# Mutational analysis of a minibinder against a bacterial phosphoesterase

Target, a bacterial phosphoesterase: MRIAVISDTHDRLPGHVSAAIADADEIWHLGDVCMPSILDTLQVLGPKLRVVRGNCDECAAWPLTLDFELAGHRFHLEHIPSRVAPKGSDFFLHGHTHVPRDETIHGVRFLNPGCITRPNRGAPASYAWLRLKEKLAVEWELVRV

Starting binder: MTPSEREIARRKRQAEYMKVLARMIDEGLGMAELREYIRRQGISPEDAEFMEKAFRLVAANSR

A model of the two together, with the target as the first chain:
């Protein structure tokens, strides 16, 4: 299972990113969609879409957090990271900072795909692939835009 | 072909069309050029509808 993970698109989603993620099994947007038409683009691609609401998002239908189990791992999705993950989480996926992140704190892996359009602190523009395999470790691959 | 296999094949085909759309947008081509491509390639009405809808959305969000 291959999941395309993007965040902080704000006002733009480059066409080559849309093309690259179109064959994903799922697409996760970690917030700050900002321009609602970006979500329309993601929906037309066909993969299952999960979205959490960021600071610039006004759509009440998008949840602030998502918690679910997938391939034996427990995921927490939330735009603004907290220092402590919800109890029982294996992964905390977030955006907000516009900087890629992959670090484990107290047994929880914190992941940020970075920002496609406006990276911070000299980071590359990026998104990520999350790969889930039965009985295997979760793989995280950052892709430079 | 089973319904699952048809859906997988459709998604894979449409993902390849996304690469064509993205290239056209990067080259500054518009809907007229896309419609001519669809006509010349003999693309099905279903795929043509997908391509035109996706082209409009992607173009609007990439500019």
């Amino acid at each position: 299972m291959r999941i395309a993970v993007i965040s902080d698109t704000h006002d733009r989603l480059p066409g080559h990113v849309s093309a690259a993620i179109a064959d994903a099994d799922e697409i996760w947007h970690l917030g700050d969609v900002c321009m609602p038409s970006i979500l329309d683009t993601l929906q037309v691609l066909g993969p299952k879409l999960r979205v959490v609401r960021g600071n610039c998002d006004e759509c009440a239908a998008w949840p602030l957090t998502l918690d679910f189990e997938l391939a034996g791992h427990r995921f927490h999705l939330e735009h603004i990271p907290s220092r402590v993950a919800p109890k029982g989480s294996d992964f905390f996926l977030h955006g907000h900072t516009h900087v890629p992140r992959d670090e484990t704190i107290h047994g929880v892996r914190f992941l940020n795909p970075g920002c496609i359009t406006r990276p911070n602190r000299g980071a590359p523009a990026s998104y990520a692939w999350l790969r889930l395999k039965e009985k295997l470790a979760v793989e995280w691959e950052l892709v430079r835009v | 072909m089973t319904p699952s296999e048809r859906e997988i094949a459709r998604r894979k085909r449409q993902a390849e069309y996304m690469k064509v759309l993205a290239r056209m947008i990067d080259e500054g081509l518009g809907m007229a050029e896309l419609r001519e491509y669809i006509r010349r390639q003999g693309i099905s009405p279903e795929d043509a509808e997908f391509m035109e809808k996706a082209f409009r959305l992607v173009a609007a969000n990439s500019r």

All structures and effects on binding described here were computed rather than measured, and may be mistaken.

## 1. K53I

Lys53, on binder helix 3, rested against target Val44 and was replaced with isoleucine. The mutant was expected to bind about as well as the starting design, which remained the running best. Ile53 only grazed Val44, suggesting that close contact from this position mattered little.

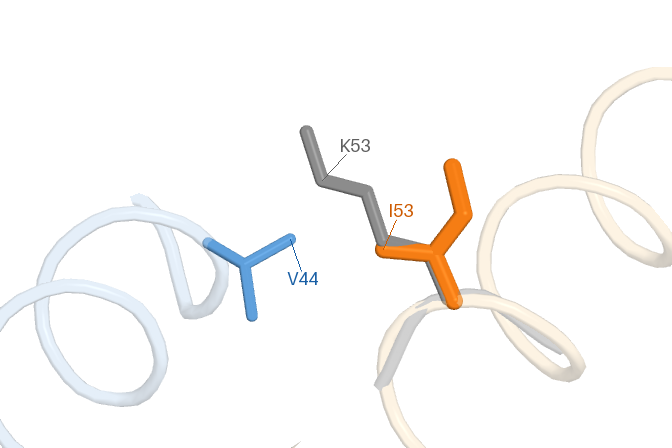
K53I beside target Val44, with the old side chain in gray, the new one in orange and the target in blue. In every panel, a dashed line is a polar contact in that particular model; some don't hold up in repeat predictions, and the text doesn't count them.

## 2. M18W+V58K

Met18, on binder helix 1, lay against target Ser18, Ala19, Ala22 and Leu45, while Val58 on helix 3 skimmed target Gly15, Ser18 and Thr41. With tryptophan and lysine in their places, a much weaker binder was expected. No reliable bound structure emerged. The bulky indole or the added charge may have been hard to accommodate.

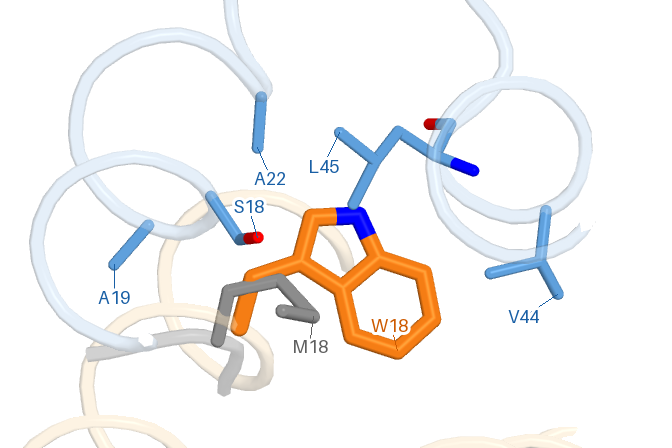
M18W overlaid on the earlier pose, with target Ser18, Ala19, Ala22, Val44 and Leu45.

## 3. L57K+N61R

Two helix 3 residues became basic. Leu57 had contacted target Asp40, Thr41 and Val44; Asn61 had hydrogen-bonded to target Leu13, Ser37 and Thr41 and touched Ile38. This mutant was expected to be a far weaker binder and could not be placed with confidence. Long, charged side chains probably suited this closely fitted patch poorly, despite the nearby aspartate.

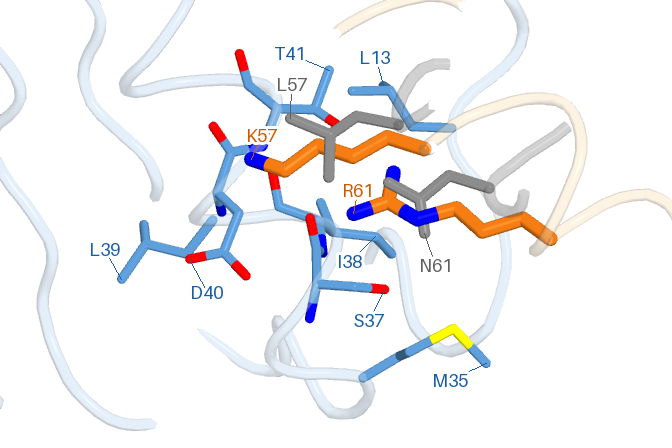
L57K+N61R overlaid on the earlier pose, with target residues including Leu13, Ser37, Asp40 and Thr41.

## 4. N61T

Binder Asn61, with its hydrogen bonds to target Leu13, Ser37 and Thr41, was changed to threonine. The result was expected to be a stronger binder and became the running best.

Thr61 kept the backbone bond to Leu13 and the bond to Thr41. It no longer hydrogen-bonded to Ser37, but still touched target Ser37 and Ile38 and now reached Met35. Binder Ser62 also met target Pro14, while binder Met18 left target Ser18. Threonine carries a methyl beside its hydroxyl, which plausibly suited this partly polar, partly hydrophobic site.

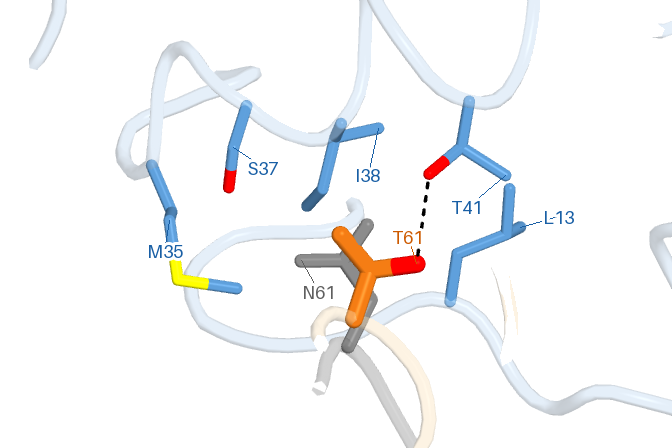
N61T among target Leu13, Met35, Ser37, Ile38 and Thr41.

## 5. R11L+R63K

Arg11 on helix 1 had hydrogen-bonded to the backbone of target Ala24, and the binder's terminal Arg63 had brushed target Arg12. Substituting leucine and lysine was expected to give a much weaker binder, with no dependable placement. Leucine's side chain cannot donate a hydrogen bond, a possible cause, although neither mutation was tested alone.

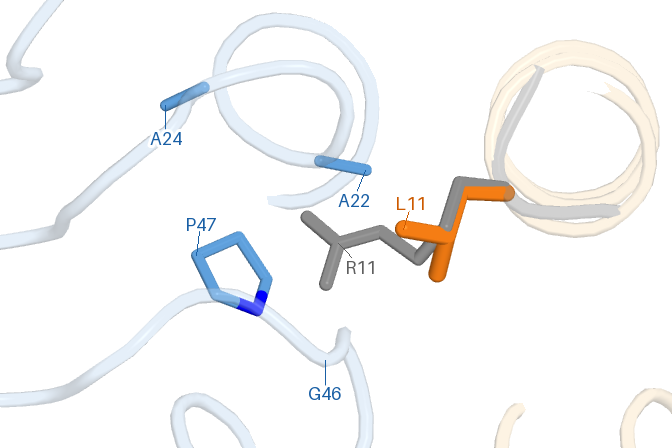
R11L overlaid on the earlier pose, with target Ala22, Ala24, Gly46 and Pro47.

## 6. D26A

Asp26, on binder helix 1, had no persistent contact with the target. Its alanine mutant was expected to be a weaker binder. Ala26 also stayed clear; binder Met18 regained target Ser18, and binder Ala22 lost target Gly15. These shifts did not readily explain the decline.

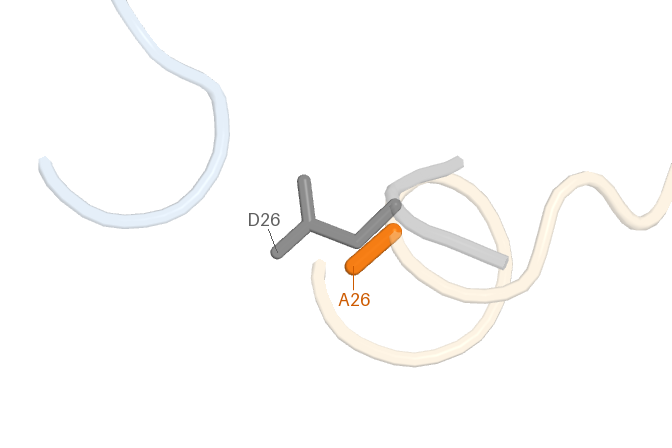
D26A, with no target residue near enough to draw.

## 7. V58L

Binder Val58, which in the running best sat against target Ser18, was lengthened to leucine. A far weaker binder was expected. Leu58 made only glancing contact with target Gly15, Ser18 and Thr41, and binder Ser62 traded target Pro14 for a hydrogen bond to the Gly15 backbone. The larger side chain may have disturbed the seating of helix 3.

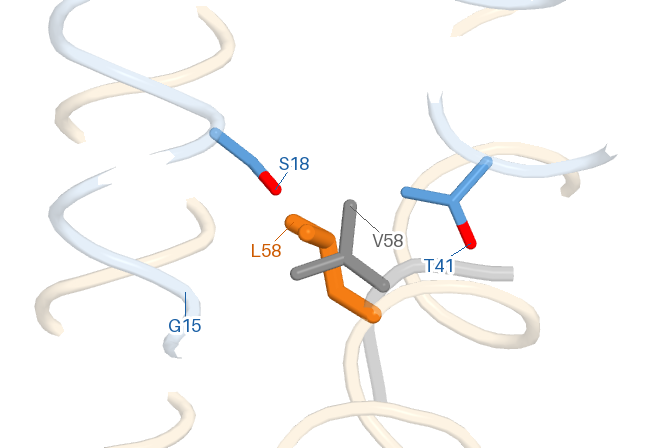
V58L with target Gly15, Ser18 and Thr41.

## 8. A54Y+V58S

On helix 3, tyrosine replaced Ala54, which lightly touched target Val44, and serine replaced Val58, next to target Ser18. The pair was expected to make a much weaker binder, and its position on the target was uncertain. Crowding by the ring or loss of valine's nonpolar surface could have been responsible.

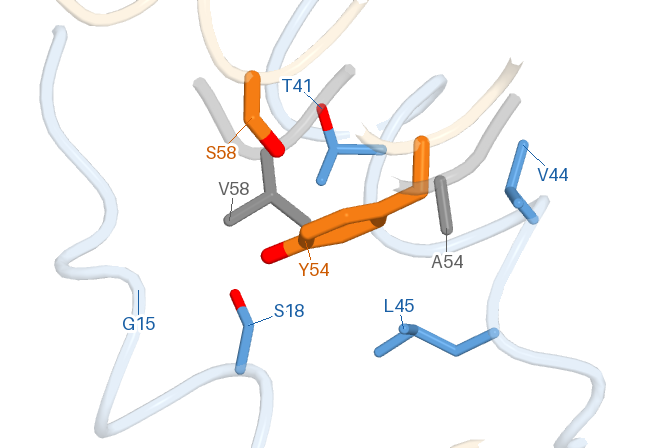
A54Y+V58S with target Gly15, Ser18, Thr41, Val44 and Leu45.

## 9. K19E+V58L

Lys19 on helix 1, in marginal contact with target Ala19, became glutamate, and binder Val58, against target Ser18, again became leucine. This too was expected to be a far weaker binder. No trustworthy complex was obtained. V58L alone had carried a large predicted cost, so the effect of the charge reversal was unclear.

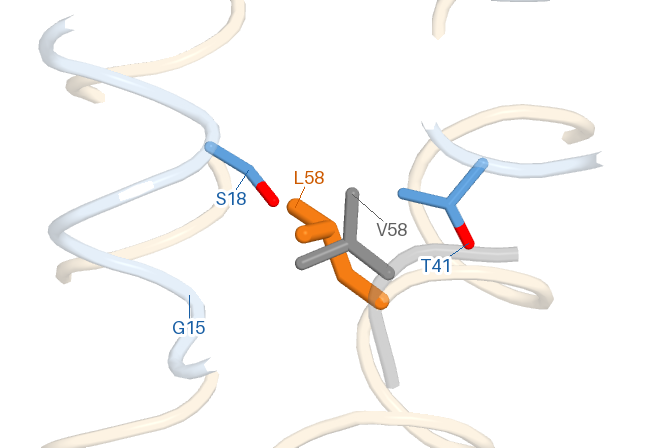
The V58L mutation of this pair, near target Gly15, Ser18 and Thr41.

## 10. L57D

Binder Leu57 covered target Asp40, Thr41 and Val44, and its backbone hydrogen-bonded to Thr41. Aspartate here was expected to yield a much weaker binder, for which no clear binding mode was found. The mutation probably both removed hydrophobic contact with Val44 and brought a negative charge close to Asp40.

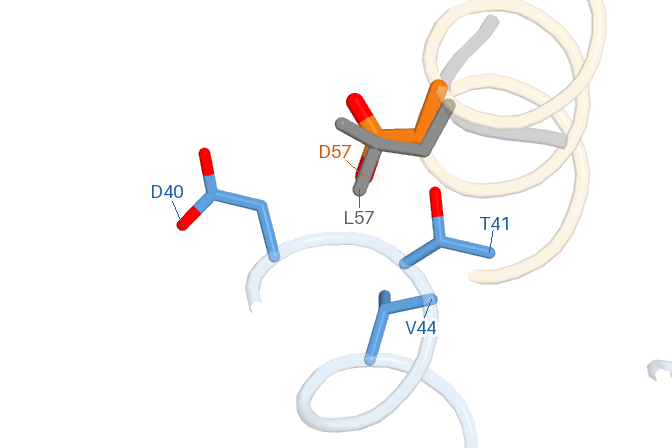
L57D overlaid on the earlier pose, with target Asp40, Thr41 and Val44.

## 11. M18I

Isoleucine replaced binder Met18, then touching target Ala19, Ala22 and Leu45. The mutant was expected to be a stronger binder, and M18I joined N61T in the running best.

Ile18 retained target Ala22 and Leu45 but not Ala19. Binder Ala54 settled against target Val44, while binder Ala22 lost target Gly15. A compact, less flexible hydrophobic side chain may have fitted this nonpolar patch better and let helix 3 sit closer.

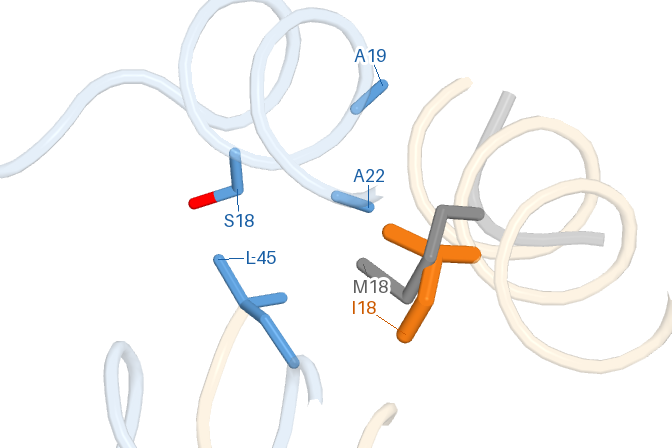
M18I with target Ser18, Ala19, Ala22 and Leu45.

## 12. Q14H+A60H

Histidines replaced Gln14 on helix 1 and Ala60 on helix 3, neither of which consistently reached the target. A stronger binder was expected, and both mutations were carried forward. His60 hydrogen-bonded to target Ser37, whereas His14 made no lasting contact. The new bond offered one explanation, but the gain could not be assigned to either mutation.

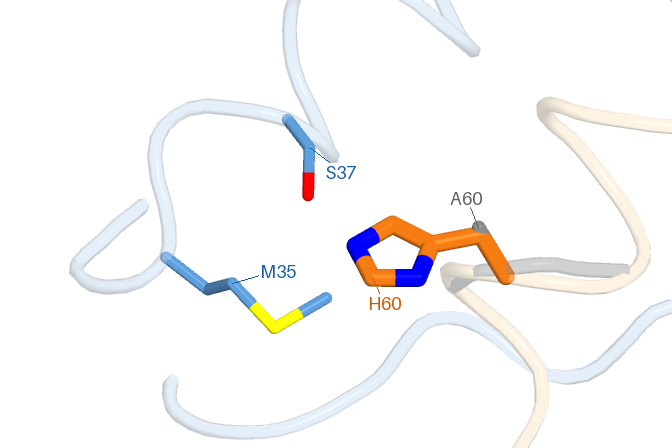
A60H with target Met35 and Ser37.

## 13. K19Y+L57V

Binder Lys19, grazing target Ala19 and Asp23, became tyrosine, and binder Leu57, over target Asp40, Thr41 and Val44, became valine. The mutant was expected to be a much weaker binder.

Tyr19 scarcely met Ala19, and Val57 kept Asp40 and Thr41 but lost Val44. Binder Phe50 and Lys53 also left Val44, and Val58 left target Ser18, although His60 gained target Met35. Valine may have been too short to hold helix 3 against Val44, but a cost from tyrosine was not excluded.

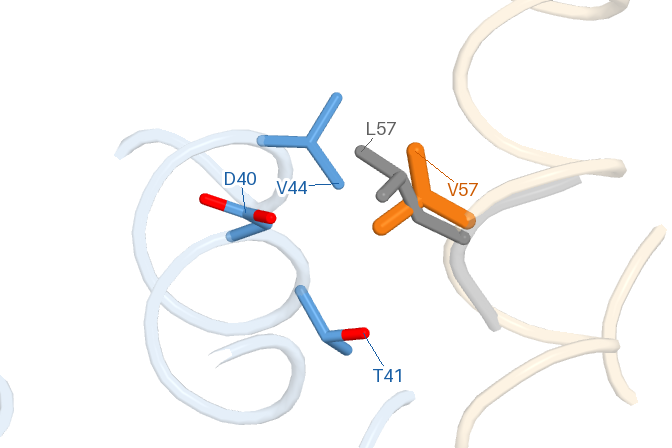
L57V with target Asp40, Thr41 and Val44.

## 14. F50W

Phe50 on helix 3, which leaned on target Val44, was enlarged to tryptophan. Predicted binding was essentially unchanged, and the mutation was not kept. Trp50 maintained the contact and hydrogen-bonded to the Val44 backbone, while binder Ile18 gained target Ala19. The position apparently tolerated a larger ring without profiting from the extra bond.

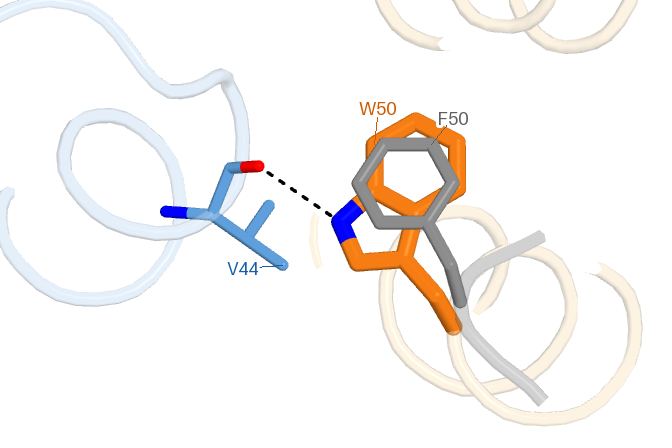
F50W beside target Val44.

## 15. K53I+S62T

On helix 3, Lys53, against target Val44, became isoleucine, and Ser62, against target Pro14, became threonine. Together they were expected to produce a weaker binder. Ile53 hardly reached Val44, Thr62 exchanged Pro14 for a hydrogen bond to the target Gly15 backbone, and binder Val58 lost target Ser18. S62T seemed the likelier cause, since K53I alone had been neutral, albeit in the starting design.

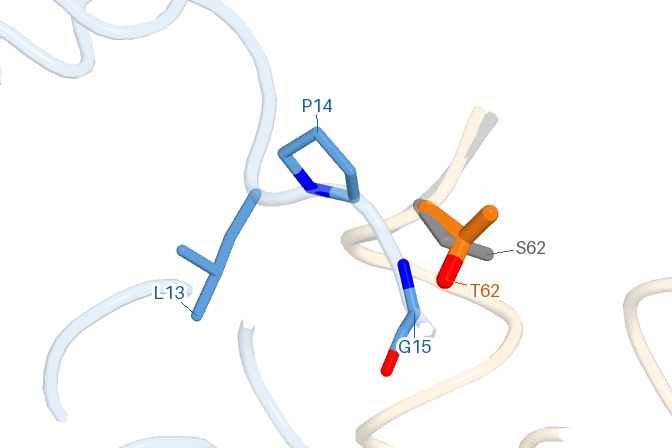
S62T with target Leu13, Pro14 and Gly15.

## 16. K19E+V58L

This pair recurred in the newer running best, where binder Lys19 skimmed target Ala19 and Asp23, and Val58 contacted target Ser18. The mutant was expected to be a weaker binder. Glu19 brushed Ala19, and Leu58 lay against target Thr41 instead of Ser18. Binder Ile18 gained target Ala19, and binder Ala22 gained target Gly15. Leucine again appeared to fit less well than valine.

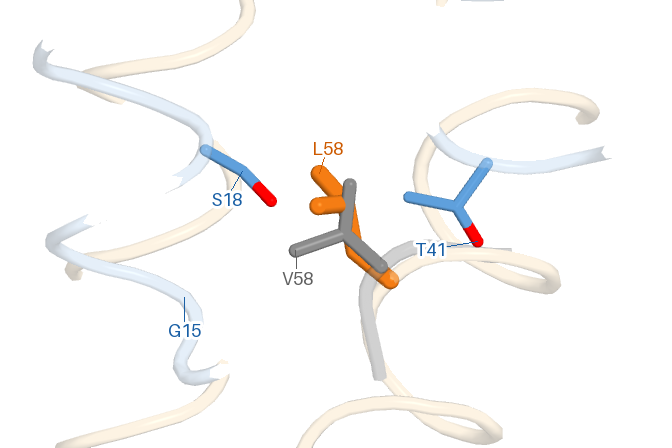
V58L alongside target Gly15, Ser18 and Thr41.

## 17. E16A

Glu16 on helix 1, which had no stable partner on the target, was trimmed to alanine. Neither a stronger nor a weaker binder was expected, so the running best stood. Ala16 remained out of contact. Binder Lys19 gained a hydrogen bond to the backbone of target Ala19, seemingly of little value.

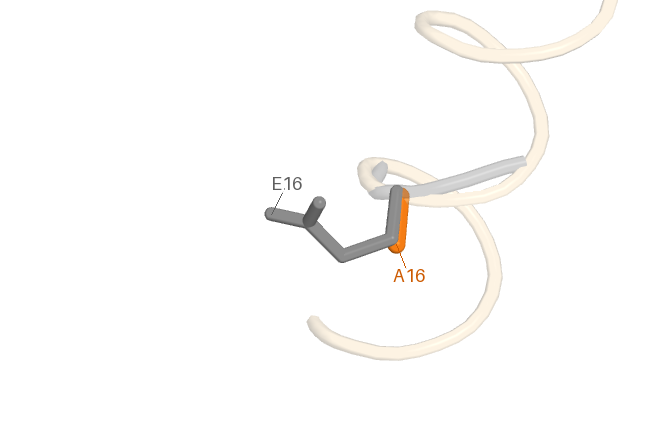
E16A, with no target residue within drawing range.

## 18. L34V

Valine replaced Leu34 on binder helix 2, which made no sustained contact with the target. The mutant was expected to be a comparable binder and was not retained. Val34 likewise stayed clear. Binder Ile18 gained target Ala19, and His60 lost its bond to target Ser37, suggesting that this bond was dispensable.

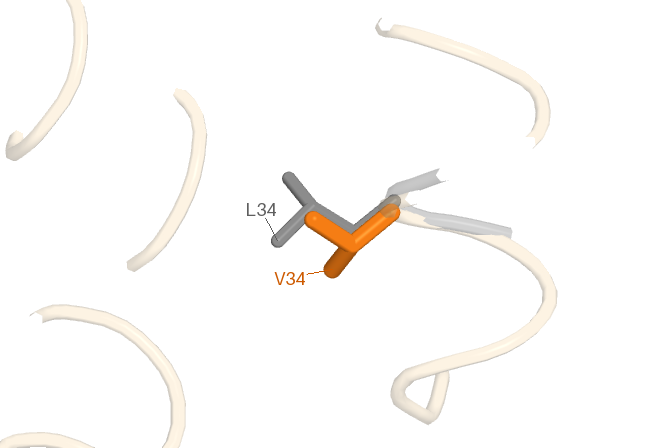
L34V, with no target residue close enough to show.

## 19. T61N

Binder Thr61, nestled against target Met35, Ser37 and Ile38 and hydrogen-bonded to Leu13 and Thr41, was returned to asparagine. The revertant was expected to be a far weaker binder.

Asn61 bonded to Leu13, Ser37 and Thr41 but lost Met35. Binder His60 lost its bond to Ser37, while Ile18 gained target Ala19. As in mutant 4, nonpolar contact with Met35 seemed worth more at this position than a hydrogen bond to Ser37.

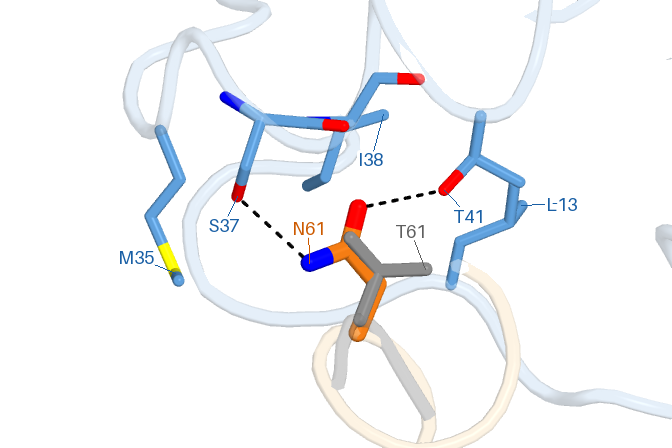
T61N among target Leu13, Met35, Ser37, Ile38 and Thr41.

## Final design and target preferences

The best design overall was mutant 12, carrying Q14H+M18I+A60H+N61T. It was expected to be a much stronger binder than the starting design, and its interface was modelled with confidence.

Final binder: MTPSEREIARRKRHAEYIKVLARMIDEGLGMAELREYIRRQGISPEDAEFMEKAFRLVAHTSR

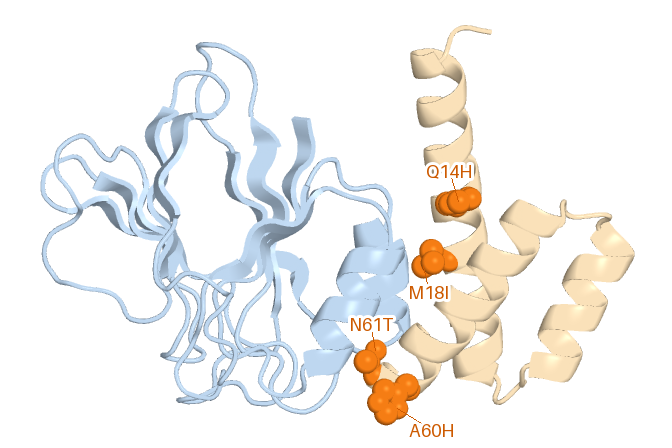
The final complex, with the target in pale blue, the binder in pale orange and the mutated side chains as orange spheres.

The predictions favored an interface carried mainly by binder helix 3. Position 57 was best served by leucine, hydrophobic and long enough to span target Asp40, Thr41 and Val44. Position 61 preferred threonine, which combined a hydrogen bond to target Thr41 with nonpolar contact at Met35 and Ile38. Around these, the predictions favored valine at 58, accepted phenylalanine or tryptophan at 50, and tolerated lysine or isoleucine at 53. On helix 1, they favored a compact hydrophobic residue, isoleucine, at 18, against target Ala22 and Leu45. Support for histidines at 14 and 60, small residues at 54 and 62, and arginine at 11 came only from paired mutations.

The predictions disfavored aspartate at 57, leucine at 58, asparagine at 61 and, for unclear reasons, alanine at 26. Paired mutations also cautioned against bulky rings at 18 or 54, valine at 57, and long basic side chains at 57, 58 or 61. Overall, closely fitting side chains appeared to count for more than extra hydrogen bonds.